Researcher: The target is a plasmid stabilization system protein from Acidicapsa dinghuensis, possibly just one domain of it, and the binder is a nanobody.

Target sequence: MRIRWLRQALRTLDEEATYIAADDKTAARLVVGRILEAVERLSEQPGAGRPGRVPGTRELVVRNTRYILPYRVRGDTIEILRVFHASRRPPKRW

Starting nanobody: QVQLVESGGGLVQAGGSLRLSCTASGRSVDDYMMAWFRQAPGKEREFLATVLGINGRTYYMDSVKGRFTISRDKGKNTVYLQMDSLKPEDTAVYYCTAVDYYDSGYYYWGQGTQVTVSS

Co-folded model of the target and the binder:
């Protein structure tokens, strides 16, 4: 399936990576890599995530990180909605 | 829409260096999140390095940190992967990717370029 990154997903990827890098640049690099690998695997297994806390979405837990990828499937496309820290409360909408 | 063409792969001895190139057609490479992946025979694709278009910040997997460097040349509309201190386990097909986060957000792949590192 095709992957589409919404602008806010790319923005939150950069914001989270920048936040981690302020204390630990090695950790930031590892987290970004794991997120990008998870997105690639999701393109092959669009059902790998769980039903999302926001209606109409799914959430993929990025292994060995504290991050979740909220996403949705639209036709042949998987839309990545955010890079989201698992400890935060989700918004009512993405 | 972007098309990506990788080049610069080949056969190299362990300890050697190669520079991979990924030339983009269409918009500037600065308008994309550019990344390199590789796939060794019988293995899953592996993320290696990225440069974020928003701020130009670079990120690397630990397996290649200190040995590989991603960079951009806007004048040639090209992203490079400089690979130093190559090991036989770096043998793989290397892929360039782009995400256009200013417009479509679609994920684009190049065709790949083979890198073979002999012992």
């Amino acid at each position: 399936m095709r992957i589409r990154w919404l602008r806010q997903a790319l923005r939150t990827l950069d914001e989270e990576a920048t936040y981690i890098a302020a204390d630990d640049k090695t950790a930031a690099r590892l987290v970004v890599g794991r997120i990008l690998e998870a997105v690639e695997r999701l393109s092959e297994q669009p059902g790998a995530g769980r039903p999302g806390r926001v209606p109409g979405t799914r959430e993929l837990v990025v292994r060995n990180t504290r991050y979740i990828l909220p996403y949705r499937v639209r036709g042949d496309t998987i839309e990545i909605l955010r890079v989201f820290h698992a400890s935060r409360r989700p918004p009512k909408r993405w | 829409q972007v098309q990506l063409v990788e080049s610069g792969g080949g056969l190299v001895q362990a300890g050697g260096s190669l520079r991979l190139s990924c030339t983009a057609s269409g918009r500037s490479v600065d308008d994309y999140m550019m990344a390199w992946f590789r796939q060794a025979p019988g293995k899953e694709r592996e993320f290696l390095a990225t440069v974020l278009g928003i701020n130009g910040r670079t990120y690397y997997m630990d397996s290649v940190k200190g040995r590989f460097t991603i960079s951009r040349d806007k004048g040639k509309n090209t992203v490079y992967l400089q690979m130093d201190s190559l090991k036989p386990e770096d043998t793989a097909v290397y892929y360039c990717t782009a995400v256009d986060y200013y417009d479509s957000g679609y994920y684009y792949w190049g065709q790949g370029t083979q890198v073979t590192v002999s012992s």

Where is the site?

Modeller: It spans the target's N-terminal strand, around R2 to W5, and helical residues from L10 to S43. Numbering runs sequentially along each chain, without an antibody scheme. Every structure, gain, loss and tie here is a computed estimate, not a measurement.

Researcher: In the first step, is the L52P+Y101F variant going to bind the target worse?

Modeller: Yes, it is predicted to. Proline constrains the CDR2 backbone, and phenylalanine removes a hydroxyl from CDR3. Neither this variant nor the start has a reliable pose, so contacts cannot explain the drop.

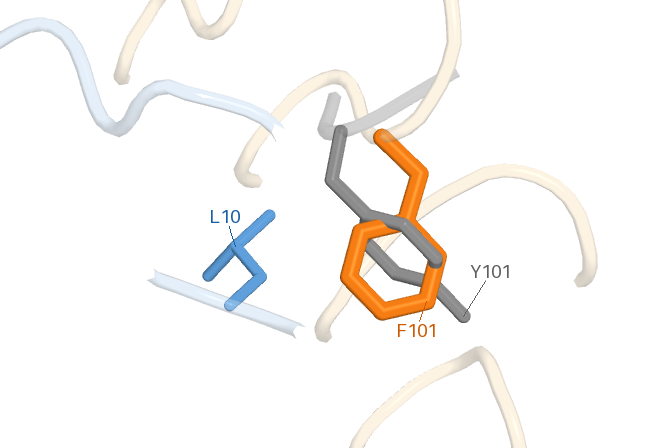
Binder substitution Y101F near target L10, with the old side chain gray, the new one orange and target residues blue. Here and below, any dashes link polar atoms that lie close in one sampled model; the discussion ignores those that don't recur across predictions.

Researcher: Consider L52I+Y102S+G105D. Does it raise, lower or preserve binding?

Modeller: It lowers predicted binding. CDR2 keeps an aliphatic residue, while CDR3 loses a ring and gains a charge. The placement remains too uncertain to give a reason.

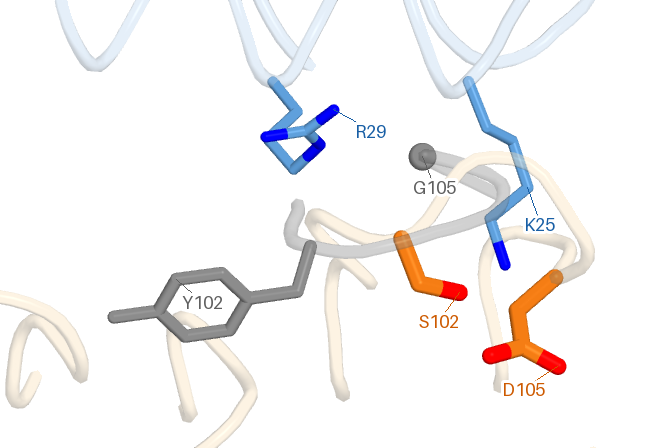
G105D+Y102S with target K25 and R29, the old binder laid onto the new pose.

Researcher: What verdict would you give L52F+G105S?

Modeller: Unfavourable; modelled binding goes down. CDR2 gains a ring and CDR3 loses a flexible glycine, again without a trustworthy pose.

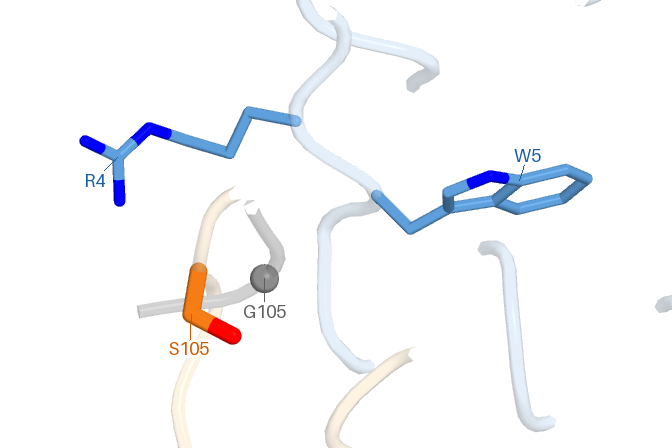
G105S with target R4 and W5.

Researcher: What's L52V+Y59P+Y102W likely to do to binding?

Modeller: Likely diminish it. CDR2 gets a smaller side chain and a proline, and CDR3 a larger ring. No clear docking emerges, so the start remains the current lead.

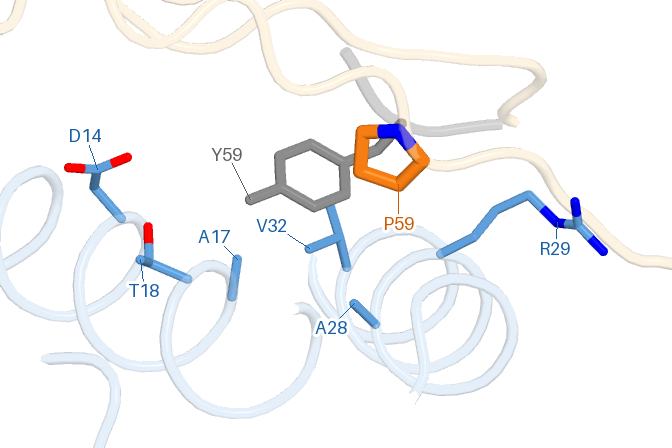
Y59P with target D14, A17, T18, A28, R29 and V32.

Researcher: True or false: L52F+R57H strengthens binding.

Modeller: True, predicted binding improves, and this becomes the current lead. A credible pose appears, with CDR2's F52 against target L13 and D14, and H57 grazing target D14 and T18. L52F also featured in an earlier loss, so its partner substitution seems to matter.

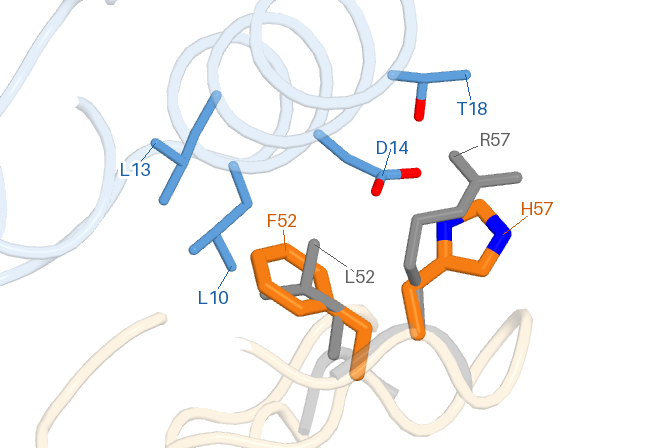
L52F+R57H with target L10, L13, D14 and T18.

Researcher: Is Y106L+Y107R going to bind worse?

Modeller: No, better in the prediction, and both CDR3 substitutions are kept. Binder Y106 lies against target R2, R4 and T77; leucine retains the arginine contacts. Binder Y107 touches target I3 and W5, hydrogen-bonding to the latter. Arginine instead pairs backbones with I3 and forms a salt bridge to target E40, which framework F37 and W109 now also touch. Strand pairing may help, though neither substitution is isolated.

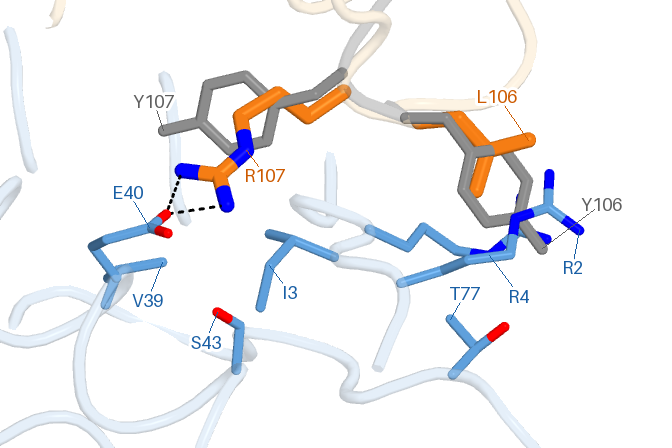
Y106L+Y107R with target R2, I3, R4, V39, E40, S43 and T77.

Researcher: Consider F52L+Y101K+Y102T. Does it raise, lower or preserve binding?

Modeller: It raises computed binding, and all three carry forward. Binder position 52 stays on target L13 and trades D14 for V32, greasy surroundings that plausibly suit leucine. In CDR3, K101 touches target L10 and T102 makes a backbone hydrogen bond to target R7, as the tyrosines do. Binder N55 loses its hydrogen bond to target D14, so the gain has no obvious source.

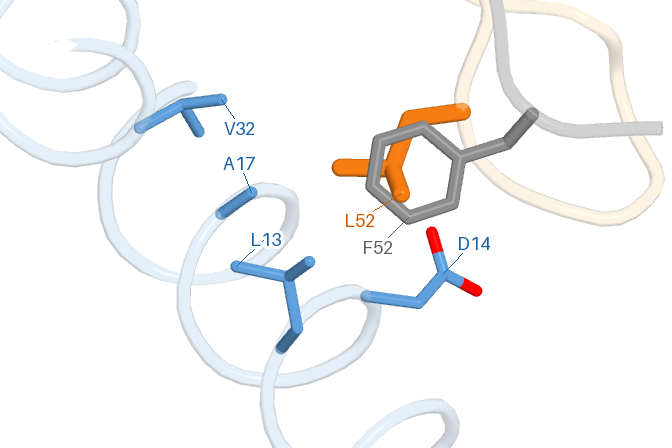
F52L with target L13, D14, A17 and V32.

Researcher: What verdict would you give T50L+L106H?

Modeller: Unfavourable; predicted binding falls. CDR2 position 50 touches target L36 either way. Binder H106 keeps target R4 but loses R2, perhaps fitting the arginine stems less well than leucine.

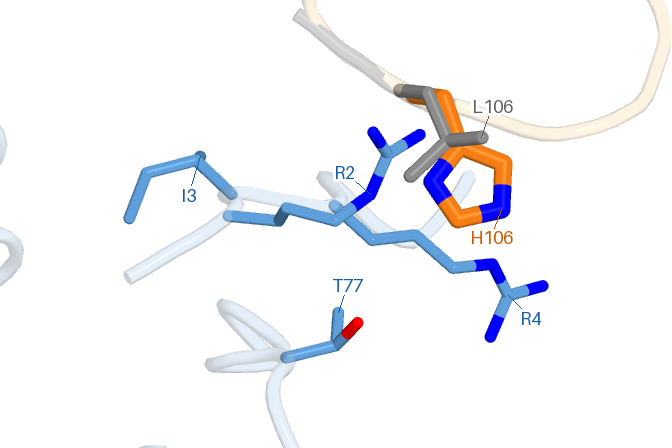
L106H with target R2, I3, R4 and T77.

Researcher: What's H57R+V99I likely to do?

Modeller: Likely enhance binding, making this the current lead. Binder H57 has no lasting contact by now, whereas the longer arginine hydrogen-bonds to target T18. CDR3's I99 meets target W5 and L10 as valine does, perhaps filling that hydrophobic spot better. Binder M33 shifts from target L10 to L36, and W109 gains a hydrogen bond to target E40.

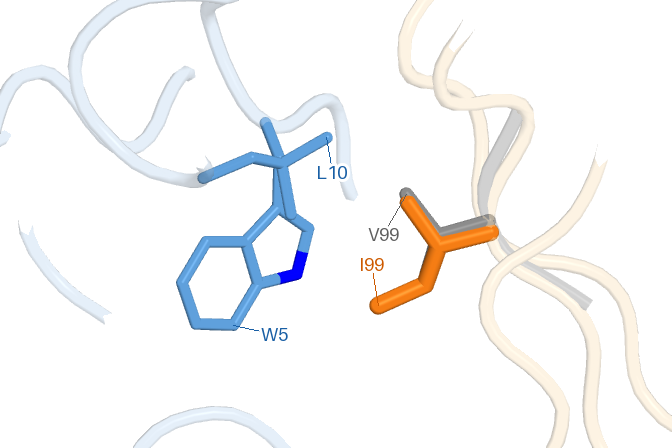
V99I with target W5 and L10.

Researcher: True or false: I54T+S104N strengthens binding.

Modeller: False; modelled binding is essentially unchanged, and neither is kept. CDR2's I54 only brushes target D14, so threonine has little to lose. CDR3 position 104 hydrogen-bonds to target R4 through backbone with either serine or asparagine, which may explain the tolerance.

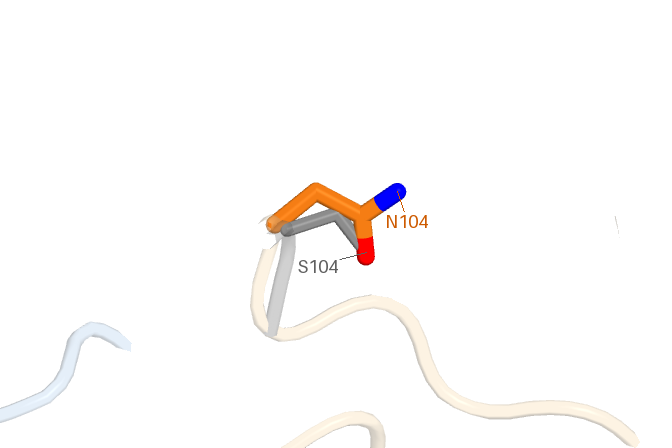
S104N, with no target residue close enough to draw.

Researcher: Is M33S+G105A going to bind worse?

Modeller: Yes, far worse by prediction, with no dependable pose left. In the current lead, CDR1's M33 rests on target L13 and L36, and binder G105 pairs backbones with target W5. Serine removes hydrophobic bulk and alanine may crowd the pairing; either could be responsible.

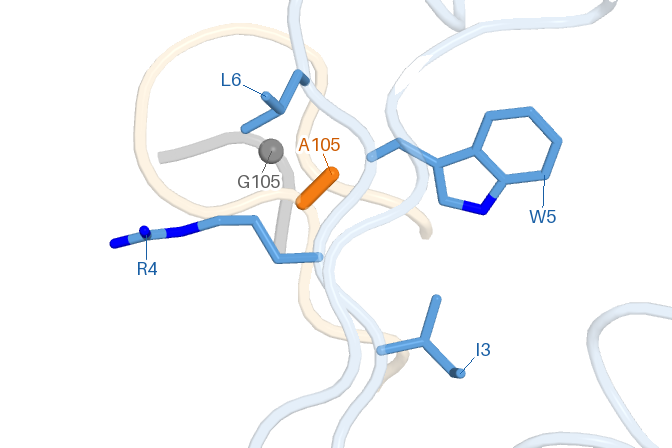
G105A with target I3, R4, W5 and L6.

Researcher: Consider L52E+R57F+L106E. Does it raise, lower or preserve binding?

Modeller: It lowers expected binding greatly. Binder E52 loses leucine's hold on target L13 and D14, plausibly because a carboxylate suits neither a greasy nor an acidic neighbour. Binder F57 cannot hydrogen-bond to target T18. Binder E106 swaps packing on target R2 and R4 for a salt bridge to R2, which does not rescue the combination.

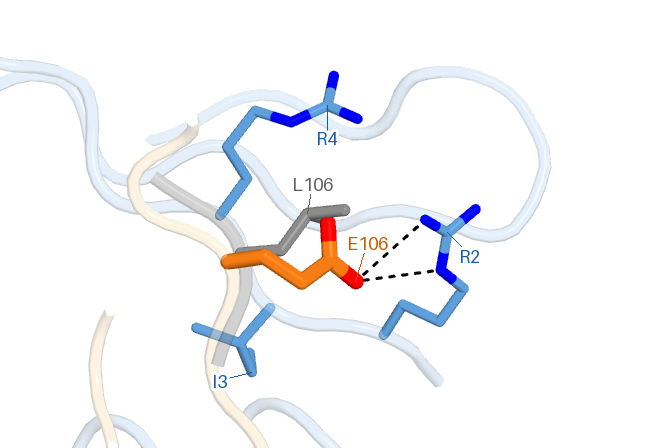
L106E with target R2, I3 and R4.

Researcher: What verdict would you give S104K+G105R?

Modeller: Very unfavourable; predicted binding drops sharply and the pose becomes uncertain. The binder's serine and glycine make backbone hydrogen bonds to target R4 and W5. Long, positive replacements could crowd this arginine-rich strand or be repelled by it.

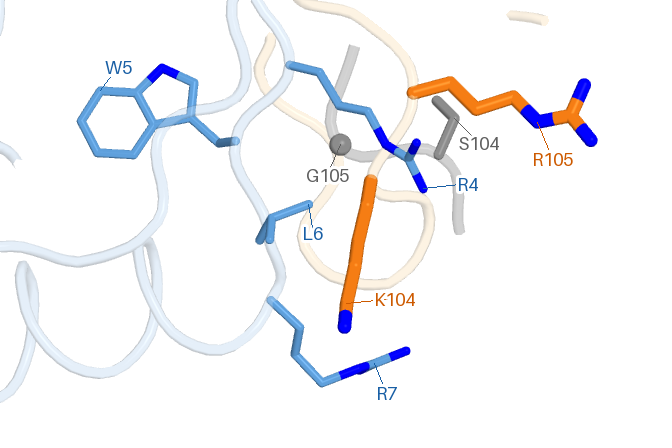
S104K+G105R with target R4, W5, L6 and R7.

Researcher: What's Y59G+R107S likely to do?

Modeller: Likely diminish binding. CDR2's Y59 covers target A17, A28, R29 and V32; glycine gives all that up, and binder L52 loses its packing too. Binder S107 keeps the backbone pairing with target I3 but not the salt bridge to E40. The missing ring is a plausible cause, though not an isolated one.

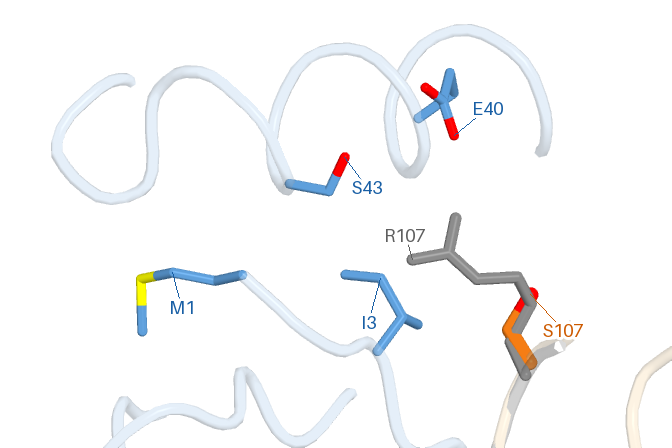
R107S with target M1, I3, E40 and S43.

Researcher: True or false: L52F+Y59F strengthens binding.

Modeller: False; computed binding weakens. Binder F52 keeps target D14 but loses L13, and binder F59 keeps tyrosine's contacts except target V32. That lost hydrophobic packing may outweigh a new salt bridge from binder R57 to target D14. Phenylalanine at 52 belongs to an earlier lead, so context seems to matter.

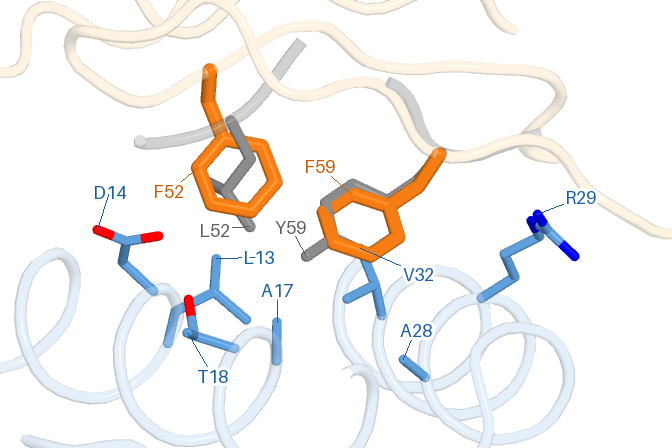
L52F+Y59F with target L13, D14, A17, T18, A28, R29 and V32.

Researcher: Is R57H+I99M going to bind worse?

Modeller: Yes, far worse in the model, with no reliable placement to show for binder R57's bond to target T18 or I99's packing on target W5 and L10. Earlier leads tolerate H57, so I suspect the flexible, unbranched methionine, but that is inference.

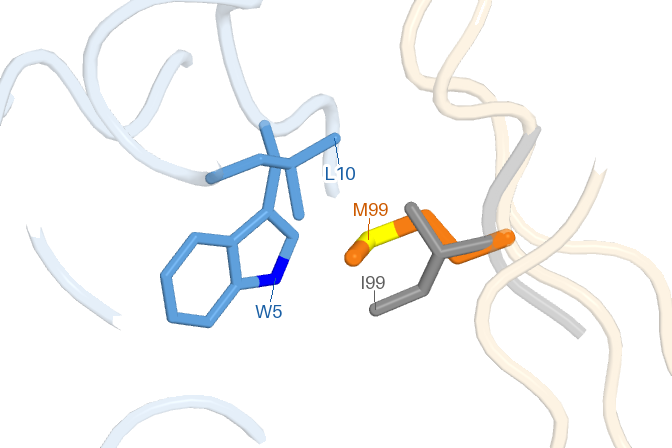
I99M with target W5 and L10.

Researcher: Consider I99V+R107E. Does it raise, lower or preserve binding?

Modeller: It roughly preserves predicted binding, so the current lead stays. Binder V99 still meets target W5 and L10. Binder E107 replaces the salt bridge to target E40 with like charges side by side, yet keeps its packing and backbone pairing with target I3. That suggests the pairing matters more than the charge, although binder M33's new contacts with target W5 and L10 could compensate.

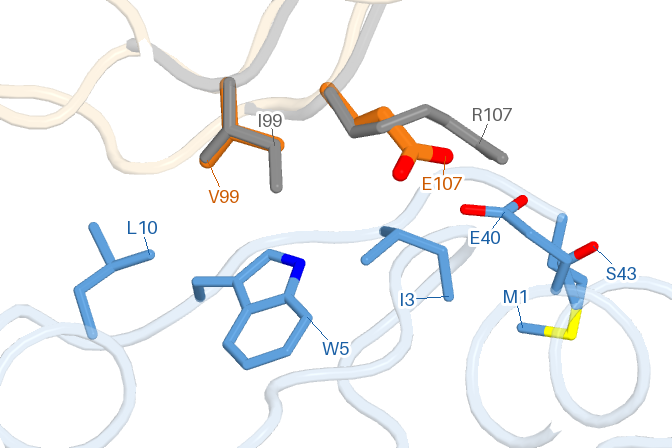
I99V+R107E with target M1, I3, W5, L10, E40 and S43.

Researcher: Which design is best overall?

Modeller: The one from the H57R+V99I step, predicted to bind far better than the start, with a confident interface. Its net substitutions are V99I+Y101K+Y102T+Y106L+Y107R, all in CDR3.

Final nanobody: QVQLVESGGGLVQAGGSLRLSCTASGRSVDDYMMAWFRQAPGKEREFLATVLGINGRTYYMDSVKGRFTISRDKGKNTVYLQMDSLKPEDTAVYYCTAIDKTDSGLRYWGQGTQVTVSS

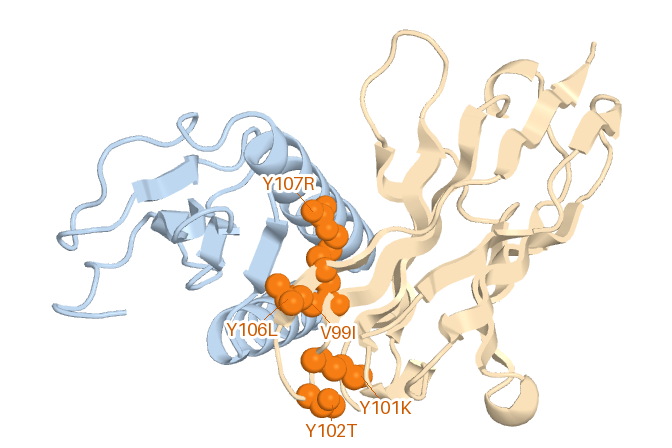
The final complex, target pale blue and binder pale orange, with side chains that differ from the start as orange spheres.

Researcher: What does this target want from a binder?

Modeller: The predictions favour a CDR3 running along the target strand, with binder 104 to 107 making backbone hydrogen bonds to target I3, R4 and W5. They favour serine or asparagine at 104, glycine at 105 and leucine at 106, while the charge at 107 appears negotiable.

They also favour hydrophobic cover: binder isoleucine or valine at 99 on target W5 and L10, M33 and L52 on target L13, and Y59 across the helices. Binder R57 adds a hydrogen bond to target T18. The framework contributes too, with F37 and F47 on target L36, W109 on target E40, and E44 pairing with target R41.

Though the evidence comes from combined substitutions, the predictions argue against larger residues at binder 105, methionine at 99, an acid at 52, and stripping the side chains at 33 or 59.